Substitutions in a nanobody against a Spongiibacteraceae dehydrogenase

Target, the dehydrogenase or possibly one domain of it: MKPATPLTYFQHHKALLLDLFHHCQMQFPFADDRASDIDIEFIDRLQMLAAAETANDDFQQQGQYLLTQVVTHYPHITPRVNRDLFWFFGGECLHYMGDDELALYQQLDEMLSDDAKLDYQKAKSRVFKLH

Starting nanobody: QVQLVESGGGLVQAGGSLRLSCAASGFTVSRIVNYWYRQAPGKEREWVAAIRQSKDKTEYADSVKGRFTISRDNAKNTVYLQMNSLKPEDTAVYYCYVIWNAEYWGQGTQVTVSA

Co-folded model of the target and the binder:
Amino acid sequence: MKPATPLTYFQHHKALLLDLFHHCQMQFPFADDRASDIDIEFIDRLQMLAAAETANDDFQQQGQYLLTQVVTHYPHITPRVNRDLFWFFGGECLHYMGDDELALYQQLDEMLSDDAKLDYQKAKSRVFKLH
Amino acid sequence: QVQLVESGGGLVQAGGSLRLSCAASGFTVSRIVNYWYRQAPGKEREWVAAIRQSKDKTEYADSVKGRFTISRDNAKNTVYLQMNSLKPEDTAVYYCYVIWNAEYWGQGTQVTVSA
């Protein structure tokens, strides 16, 4: 049996989406049996996004839309959205990121582009100075 | 602990029908989207059908539209796939699939459709 390999860039961000989905399921209004139709549509779409197998244009557009919905309609959930996801989906999501943060993610993308074998977590720790 | 157990597969002649069941535990089937996937020998696993939390919202791959119906029984915590007008190209291992705190797959059930 081979040891576990590091997650790919896409797999890393899918894992973050899965974490967000699971957190939402434990929060108002999604934990409530009486969630509105709009809330149910949101959580269904978030689950479907987390289940996606490829990062096509529809995936990107849905991710941008859903993260924006968290920020505007679920402010109690917003602090639990991993910042990697705002960068990953980009577009409208970048409006929620500061210039210094954007510069760090730009550095991270350059480092990963320069070394395709580099583990995402290691690269992020180097750029963000995390210990 | 999440578990998914498929049943109802078998050998059937073309034009026939089968009903697959996915008995779930560790979560409530009505509270998440439930999926059926299949994998034919030598091919990539492919999506077949989904049923959303609302019973009015089901989705199907083009290859099975009009022939397959996904449903659930909340009292039994079970999801079904009714497969009608079966074709040899429907031959595959069929899996139920959910996302909860991780991705979960059942063990699969073999469907074989003879000419």
């Amino acid at each position: 049996m081979k040891p576990a390999t590091p997650l790919t860039y896409f797999q890393h961000h899918k894992a973050l989406l899965l974490d967000l989905f699971h957190h939402c399921q434990m929060q108002f209004p999604f934990a409530d049996d009486r969630a509105s139709d709009i809330d149910i549509e949101f959580i269904d779409r978030l689950q479907m996004l987390a289940a996606a197998e490829t990062a096509n244009d529809d995936f990107q557009q849905q991710g941008q839309y859903l993260l924006t919905q968290v920020v505007t309609h679920y402010p109690h959930i917003t602090p639990r959205v991993n910042r990697d996801l705002f960068w990953f989906f980009g577009g409208e999501c970048l409006h929620y990121m500061g210039d210094d943060e954007l510069a760090l993610y730009q550095q991270l993308d350059e480092m990963l582009s320069d070394d395709a074998k580099l583990d995402y977590q290691k690269a992020k720790s180097r750029v963000f100075k995390l210990h | 602990q999440v578990q998914l157990v498929e049943s109802g597969g078998g050998l059937v002649q073309a034009g026939g029908s089968l009903r697959l069941s996915c008995a779930a535990s560790g979560f409530t089937v009505s509270r998440i989207v439930n999926y059926w996937y299949r994998q034919a020998p030598g091919k990539e696993r492919e999506w077949v059908a989904a049923i959303r939390q609302s019973k009015d919202k089901t989705e199907y791959a083009d290859s099975v539209k009009g022939r397959f119906t996904i449903s659930r029984d909340n009292a039994k915590n079970t999801v079904y796939l009714q497969m009608n007008s079966l074709k040899p190209e429907d031959t595959a291992v069929y899996y139920c699939y959910v996302i909860w705190n991780a991705e979960y797959w059942g063990q699969g059930t073999q469907v074989t459709v003879s000419a």

The site was mostly helical. It included the target's nonpolar Leu18, Phe21, Ile40, Met48 and Ala51, polar His22, Gln25 and Gln47, acidic Asp37, Glu41 and Asp44, and basic Lys14 and Arg45. Numbering ran sequentially along each chain, without an antibody scheme. All complexes were modeled, and all binding outcomes were predictions drawn from them, not measurements.

The first mutant changed the binder's Asn101 to Asp, in CDR3, where Asn lay against the target's His22. Predicted binding improved, and this became the working design. Asp kept the same contact, so the contacts left the gain unexplained, though a carboxylate may suit a neighboring histidine.

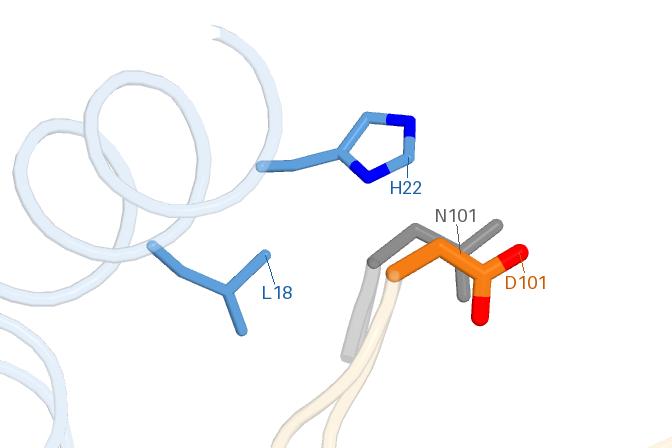
Asn101 to Asp near Leu18 and His22, with the old side chain gray, the new orange and target residues blue. The close-ups each come from a single predicted structure, whose polar contacts are dashed; the text counts only contacts that most of the models share.

The same His22 contact was then changed again, Asp101 to Gln. In the working design, this substitution greatly loosened predicted binding. No reliable complex emerged. Since the neutral Asn had been tolerated, Gln's extra length was a likelier cause than the lost charge.

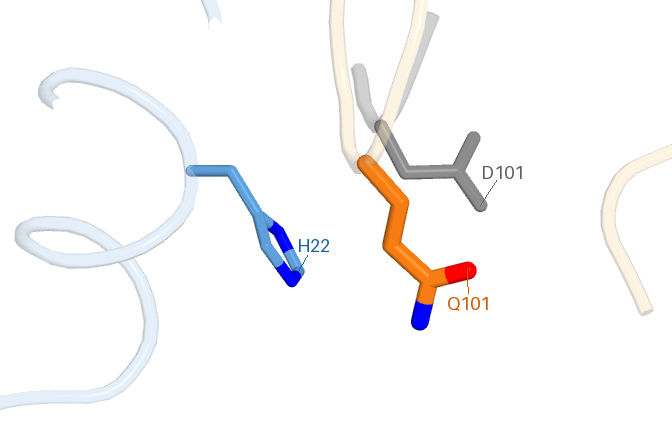
Asp101 to Gln beside the target's His22.

In CDR2 came Arg52 to Leu. Arg had formed salt bridges with the target's Glu41 and Asp44 and leaned on Met48, while lying near the like-charged Arg45. The mutant was expected to bind more strongly and was carried forward. Leu kept contact with Asp44 and Met48, suggesting that nonpolar packing without the repulsion outweighed the salt bridges.

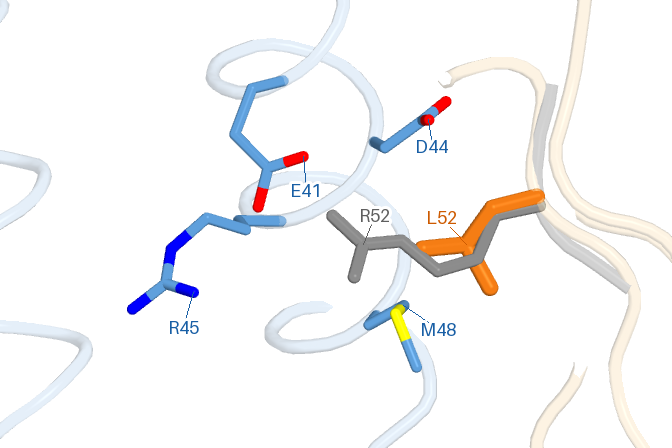
Arg52 to Leu among the target's Glu41, Asp44, Arg45 and Met48.

Leu52 to Gly was paired with Ser54 to Asn. Leu had rested on the target's Asp44 and Met48, while Ser hydrogen-bonded to Glu41 and, through its backbone, to Asp44. Modeled binding suffered badly. Both new residues only grazed Asp44, although the binder's Ile99 gained contact with Gln47. Uncovering Met48 was a plausible cause, but the pair could not be separated.

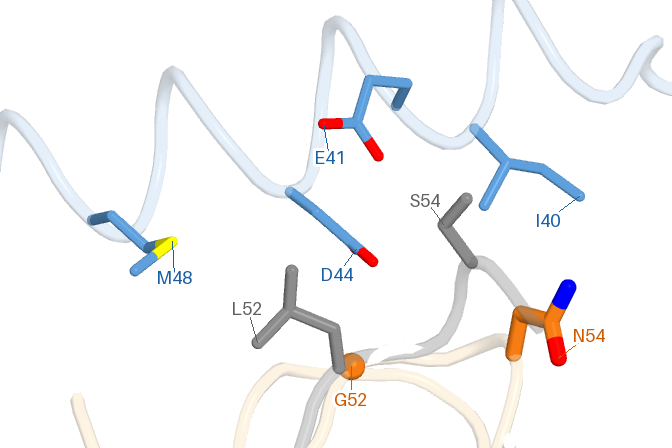
Leu52 to Gly and Ser54 to Asn, with the target's Ile40, Glu41, Asp44 and Met48.

Next came Val33 to Glu, in CDR1, with Ile99 to Val, in CDR3. Val33 had touched the target's Asp44, Gln47 and Met48, and Ile99 its Leu18, Phe21, Ala50 and Ala51; both backbones hydrogen-bonded to Gln47. Together the substitutions sharply weakened predicted binding. The nanobody found no dependable placement, perhaps because Glu brought a negative charge up against Asp44.

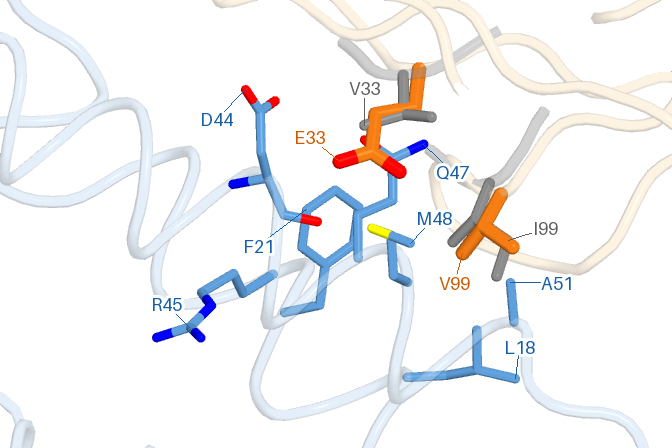
Val33 to Glu and Ile99 to Val, with target residues including Leu18, Asp44 and Gln47.

Ile99 to Val was then combined with Trp100 to Ile. Ile99 had covered the target's nonpolar patch around Leu18, and Trp had lain against Gln25. This mutant was predicted to bind more strongly and became the working design. Val kept Leu18, Ala51 and the Gln47 bond, Ile100 only brushed the target, and the binder's Lys57 gained a salt bridge with Glu41. Neither substitution could be credited alone, but the tolerance of Val99 pointed to Glu33 as the previous mutant's problem.

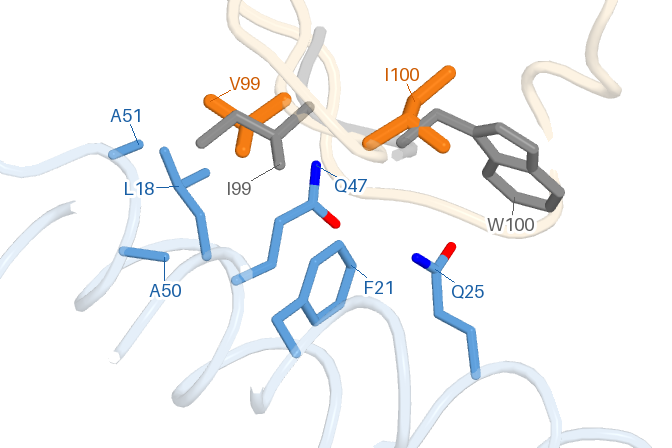
Ile99 to Val and Trp100 to Ile, with target residues including Leu18, Phe21 and Gln25.

Val33 to Tyr and Val99 to Tyr replaced two residues whose backbones bonded to the target's Gln47 and whose side chains met Met48 and Leu18, respectively. Computed binding fell steeply. There was no credible complex, and one or both rings probably lacked room so close to the helices.

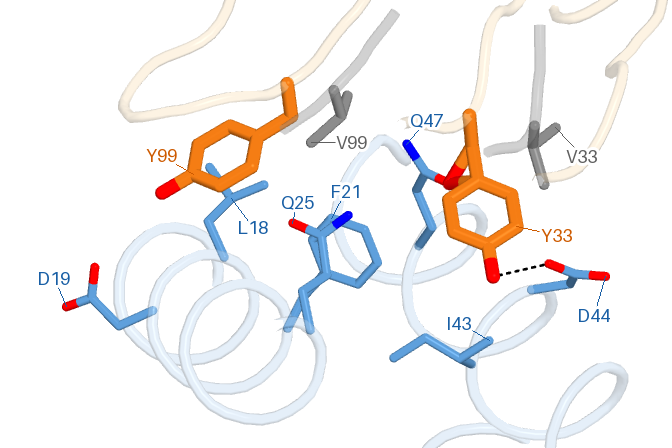
Val33 to Tyr and Val99 to Tyr, with target residues including Leu18, Phe21, Asp44 and Gln47.

Leu52 to Pro altered the residue resting on the target's Asp44 and Met48. Built into the working design, it loosened predicted binding. Pro kept both contacts, but the binder's Ser54 lost its hydrogen bonds to Glu41 and Asp44, suggesting that proline's constrained backbone had reshaped CDR2.

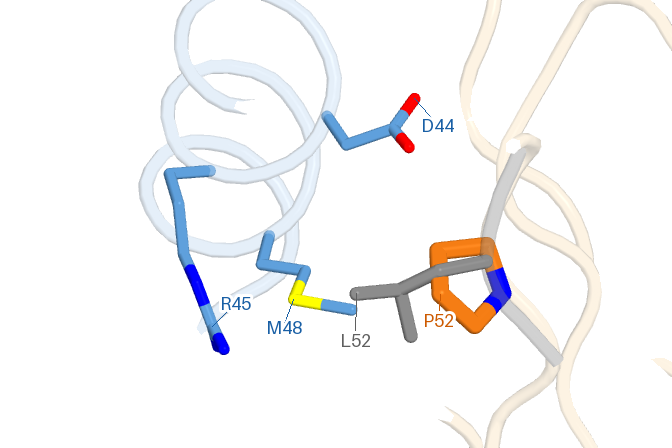
Leu52 to Pro near the target's Asp44, Arg45 and Met48.

Val99 to Phe was tried alone, where Val touched the target's Leu18 and Ala51. The mutant was expected to bind far more weakly. Its placement was uncertain. Since Ile and Val had both fitted, the patch apparently had room for a branched aliphatic group but not an aromatic ring.

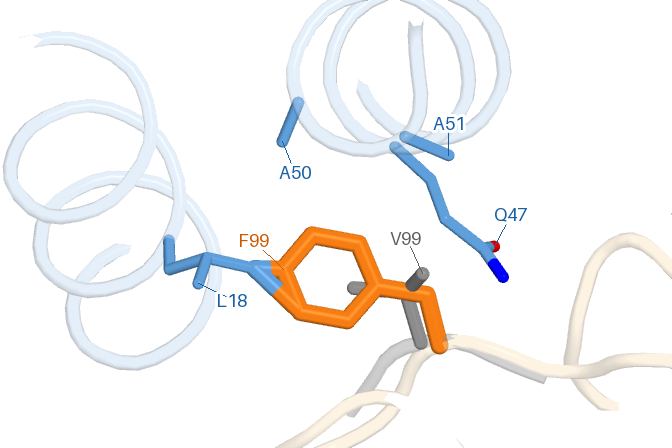
Val99 to Phe among the target's Leu18, Gln47, Ala50 and Ala51.

Ser54 to Gly removed a hydroxyl that bonded to the target's Glu41. Predicted binding was essentially unaffected, and Ser was retained. Gly kept the backbone bond to Asp44, so the side-chain bond seemed to be worth little, perhaps because water could replace it.

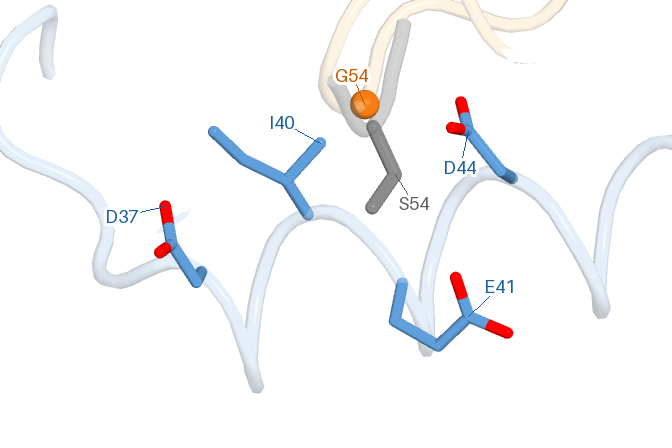
Ser54 to Gly near the target's Asp37, Ile40, Glu41 and Asp44.

Arg31 to His, in CDR1, came with Tyr97 to Thr, in CDR3. Arg had formed a salt bridge with the target's Asp33, and Tyr had touched Ala51. The pair roughly preserved modeled binding and was not adopted. Neither new residue held a lasting contact, and the binder's Val99 lost Leu18, while the binder's own Arg45 gained a salt bridge with the target's Glu53. Either the lost contacts were minor or the new one offset them.

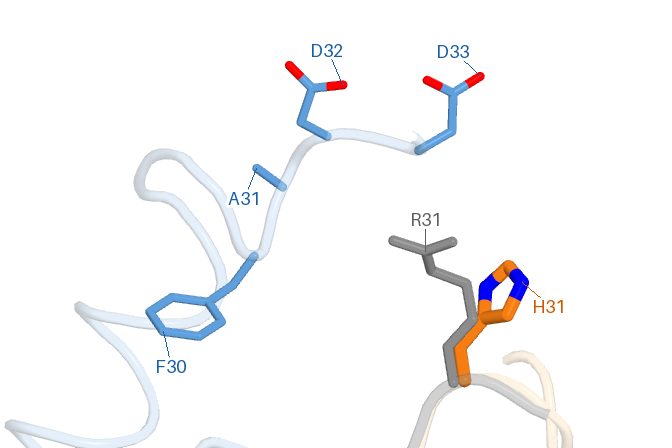
Arg31 to His beside the target's Phe30, Ala31, Asp32 and Asp33.

Leu52 to Ser put a small polar group where Leu met the target's Asp44 and Met48. Much weaker binding was predicted. No trustworthy arrangement resulted, consistent with Met48 needing cover from a larger, nonpolar side chain.

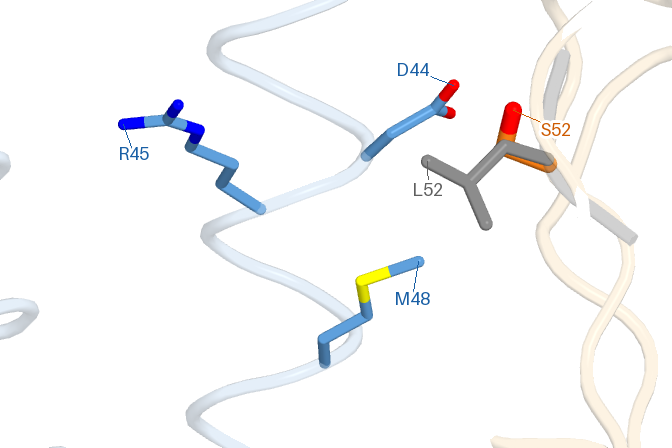
Leu52 to Ser near the target's Asp44, Arg45 and Met48.

Leu52 to Arg returned the starting residue to that same spot over Asp44 and Met48. Computed binding suffered heavily. Arg regained the target's Glu41 and still touched Met48, but the binder's Glu59 lost its salt bridge with the target's Arg45. This agreed with the earlier preference for Leu, although the contacts did not clearly explain the larger gap.

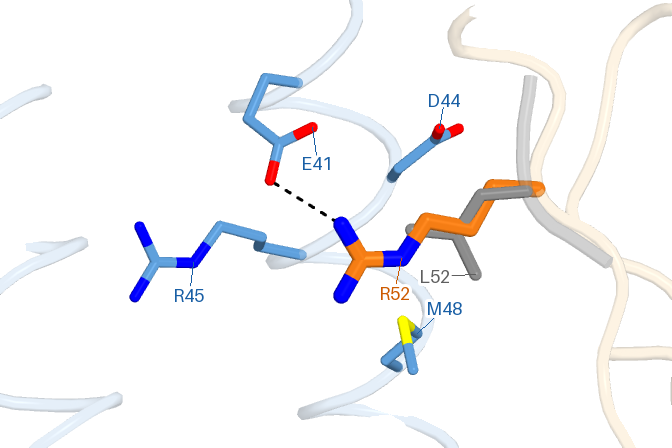
Leu52 to Arg among the target's Glu41, Asp44, Arg45 and Met48.

Ile32 to Tyr, in CDR1, was paired with Ser54 to Leu. Ile had touched only the target's Gln47, and Ser had bonded to Glu41 and Asp44. The substitutions tightened predicted binding and were both carried forward. Tyr reached Phe21 and Gln25 as well as Gln47, while Leu lay across Asp37, Ile40 and Glu41 and kept the backbone bond to Asp44. The binder's Gln53 lost Ile40, and its Lys57 lost the Glu41 salt bridge. Broader packing probably outweighed these losses, though neither residue's share was isolated.

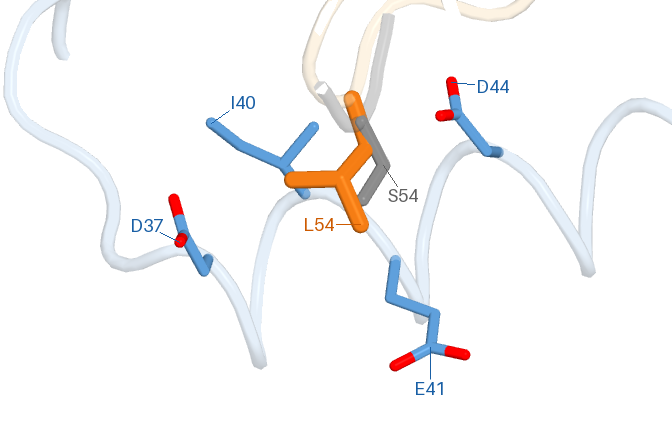
Ser54 to Leu near the target's Asp37, Ile40, Glu41 and Asp44.

Val33 to Phe was tried alone, where Val sat against the target's Asp44, Gln47 and Met48. The mutant was expected to bind far more weakly. As with Glu and Tyr at this position, no convincing complex formed, which suggested a space too tight for anything much larger than Val.

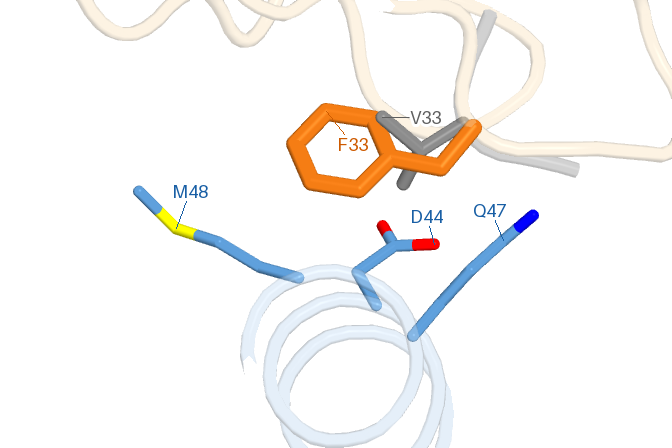
Val33 to Phe among the target's Asp44, Gln47 and Met48.

Glu103 to Asp shortened a CDR3 residue that lay against the target's Lys14 and formed a salt bridge with it. Predicted binding was about unchanged, and Glu stayed. Asp gave up the packing but kept the bridge, so length seemed to matter little here.

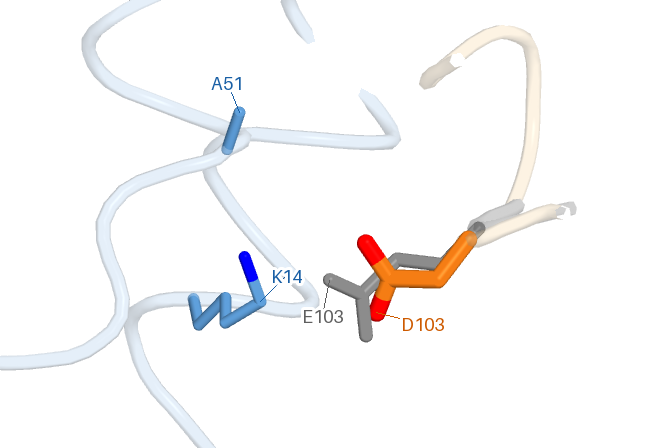
Glu103 to Asp, with the target's Lys14 and Ala51.

The best design carried Tyr32, Leu52, Leu54, Val99, Ile100 and Asp101. Its interface was modeled with confidence, and it was predicted to bind far better than the starting nanobody.

Final nanobody: QVQLVESGGGLVQAGGSLRLSCAASGFTVSRYVNYWYRQAPGKEREWVAAILQLKDKTEYADSVKGRFTISRDNAKNTVYLQMNSLKPEDTAVYYCYVVIDAEYWGQGTQVTVSA

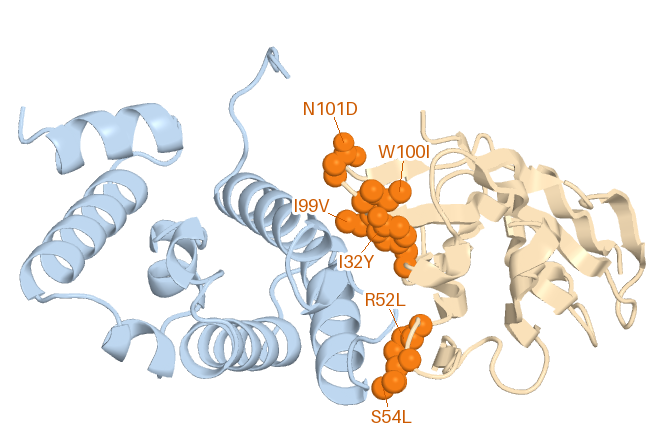
The final complex, with the target pale blue, the binder pale orange and side chains that differ from the start as orange spheres.

Overall, the predictions favored compact aliphatic residues at the center of the binder's interface: Val33 against the target's Asp44, Gln47 and Met48, and Val or Ile at 99 against Leu18, Phe21 and Ala51, both with backbone bonds to Gln47. They favored Leu52 over Met48 and a short, acidic Asp101 beside His22. Larger side chains found room as a pair, with Tyr32 reaching Phe21 and Leu54 reaching Ile40. Either acid served at 103, opposite Lys14, and the binder's Lys55 and Glu59 paired with the target's Asp37 and Arg45.

The predictions disfavored aromatic rings at 33 or 99, probably an acid at 33, Gln at 101, and Ser, Pro, Arg or probably Gly at 52. Although the site was rich in acids, close nonpolar fit appeared to count for more than additional bonds to Glu41.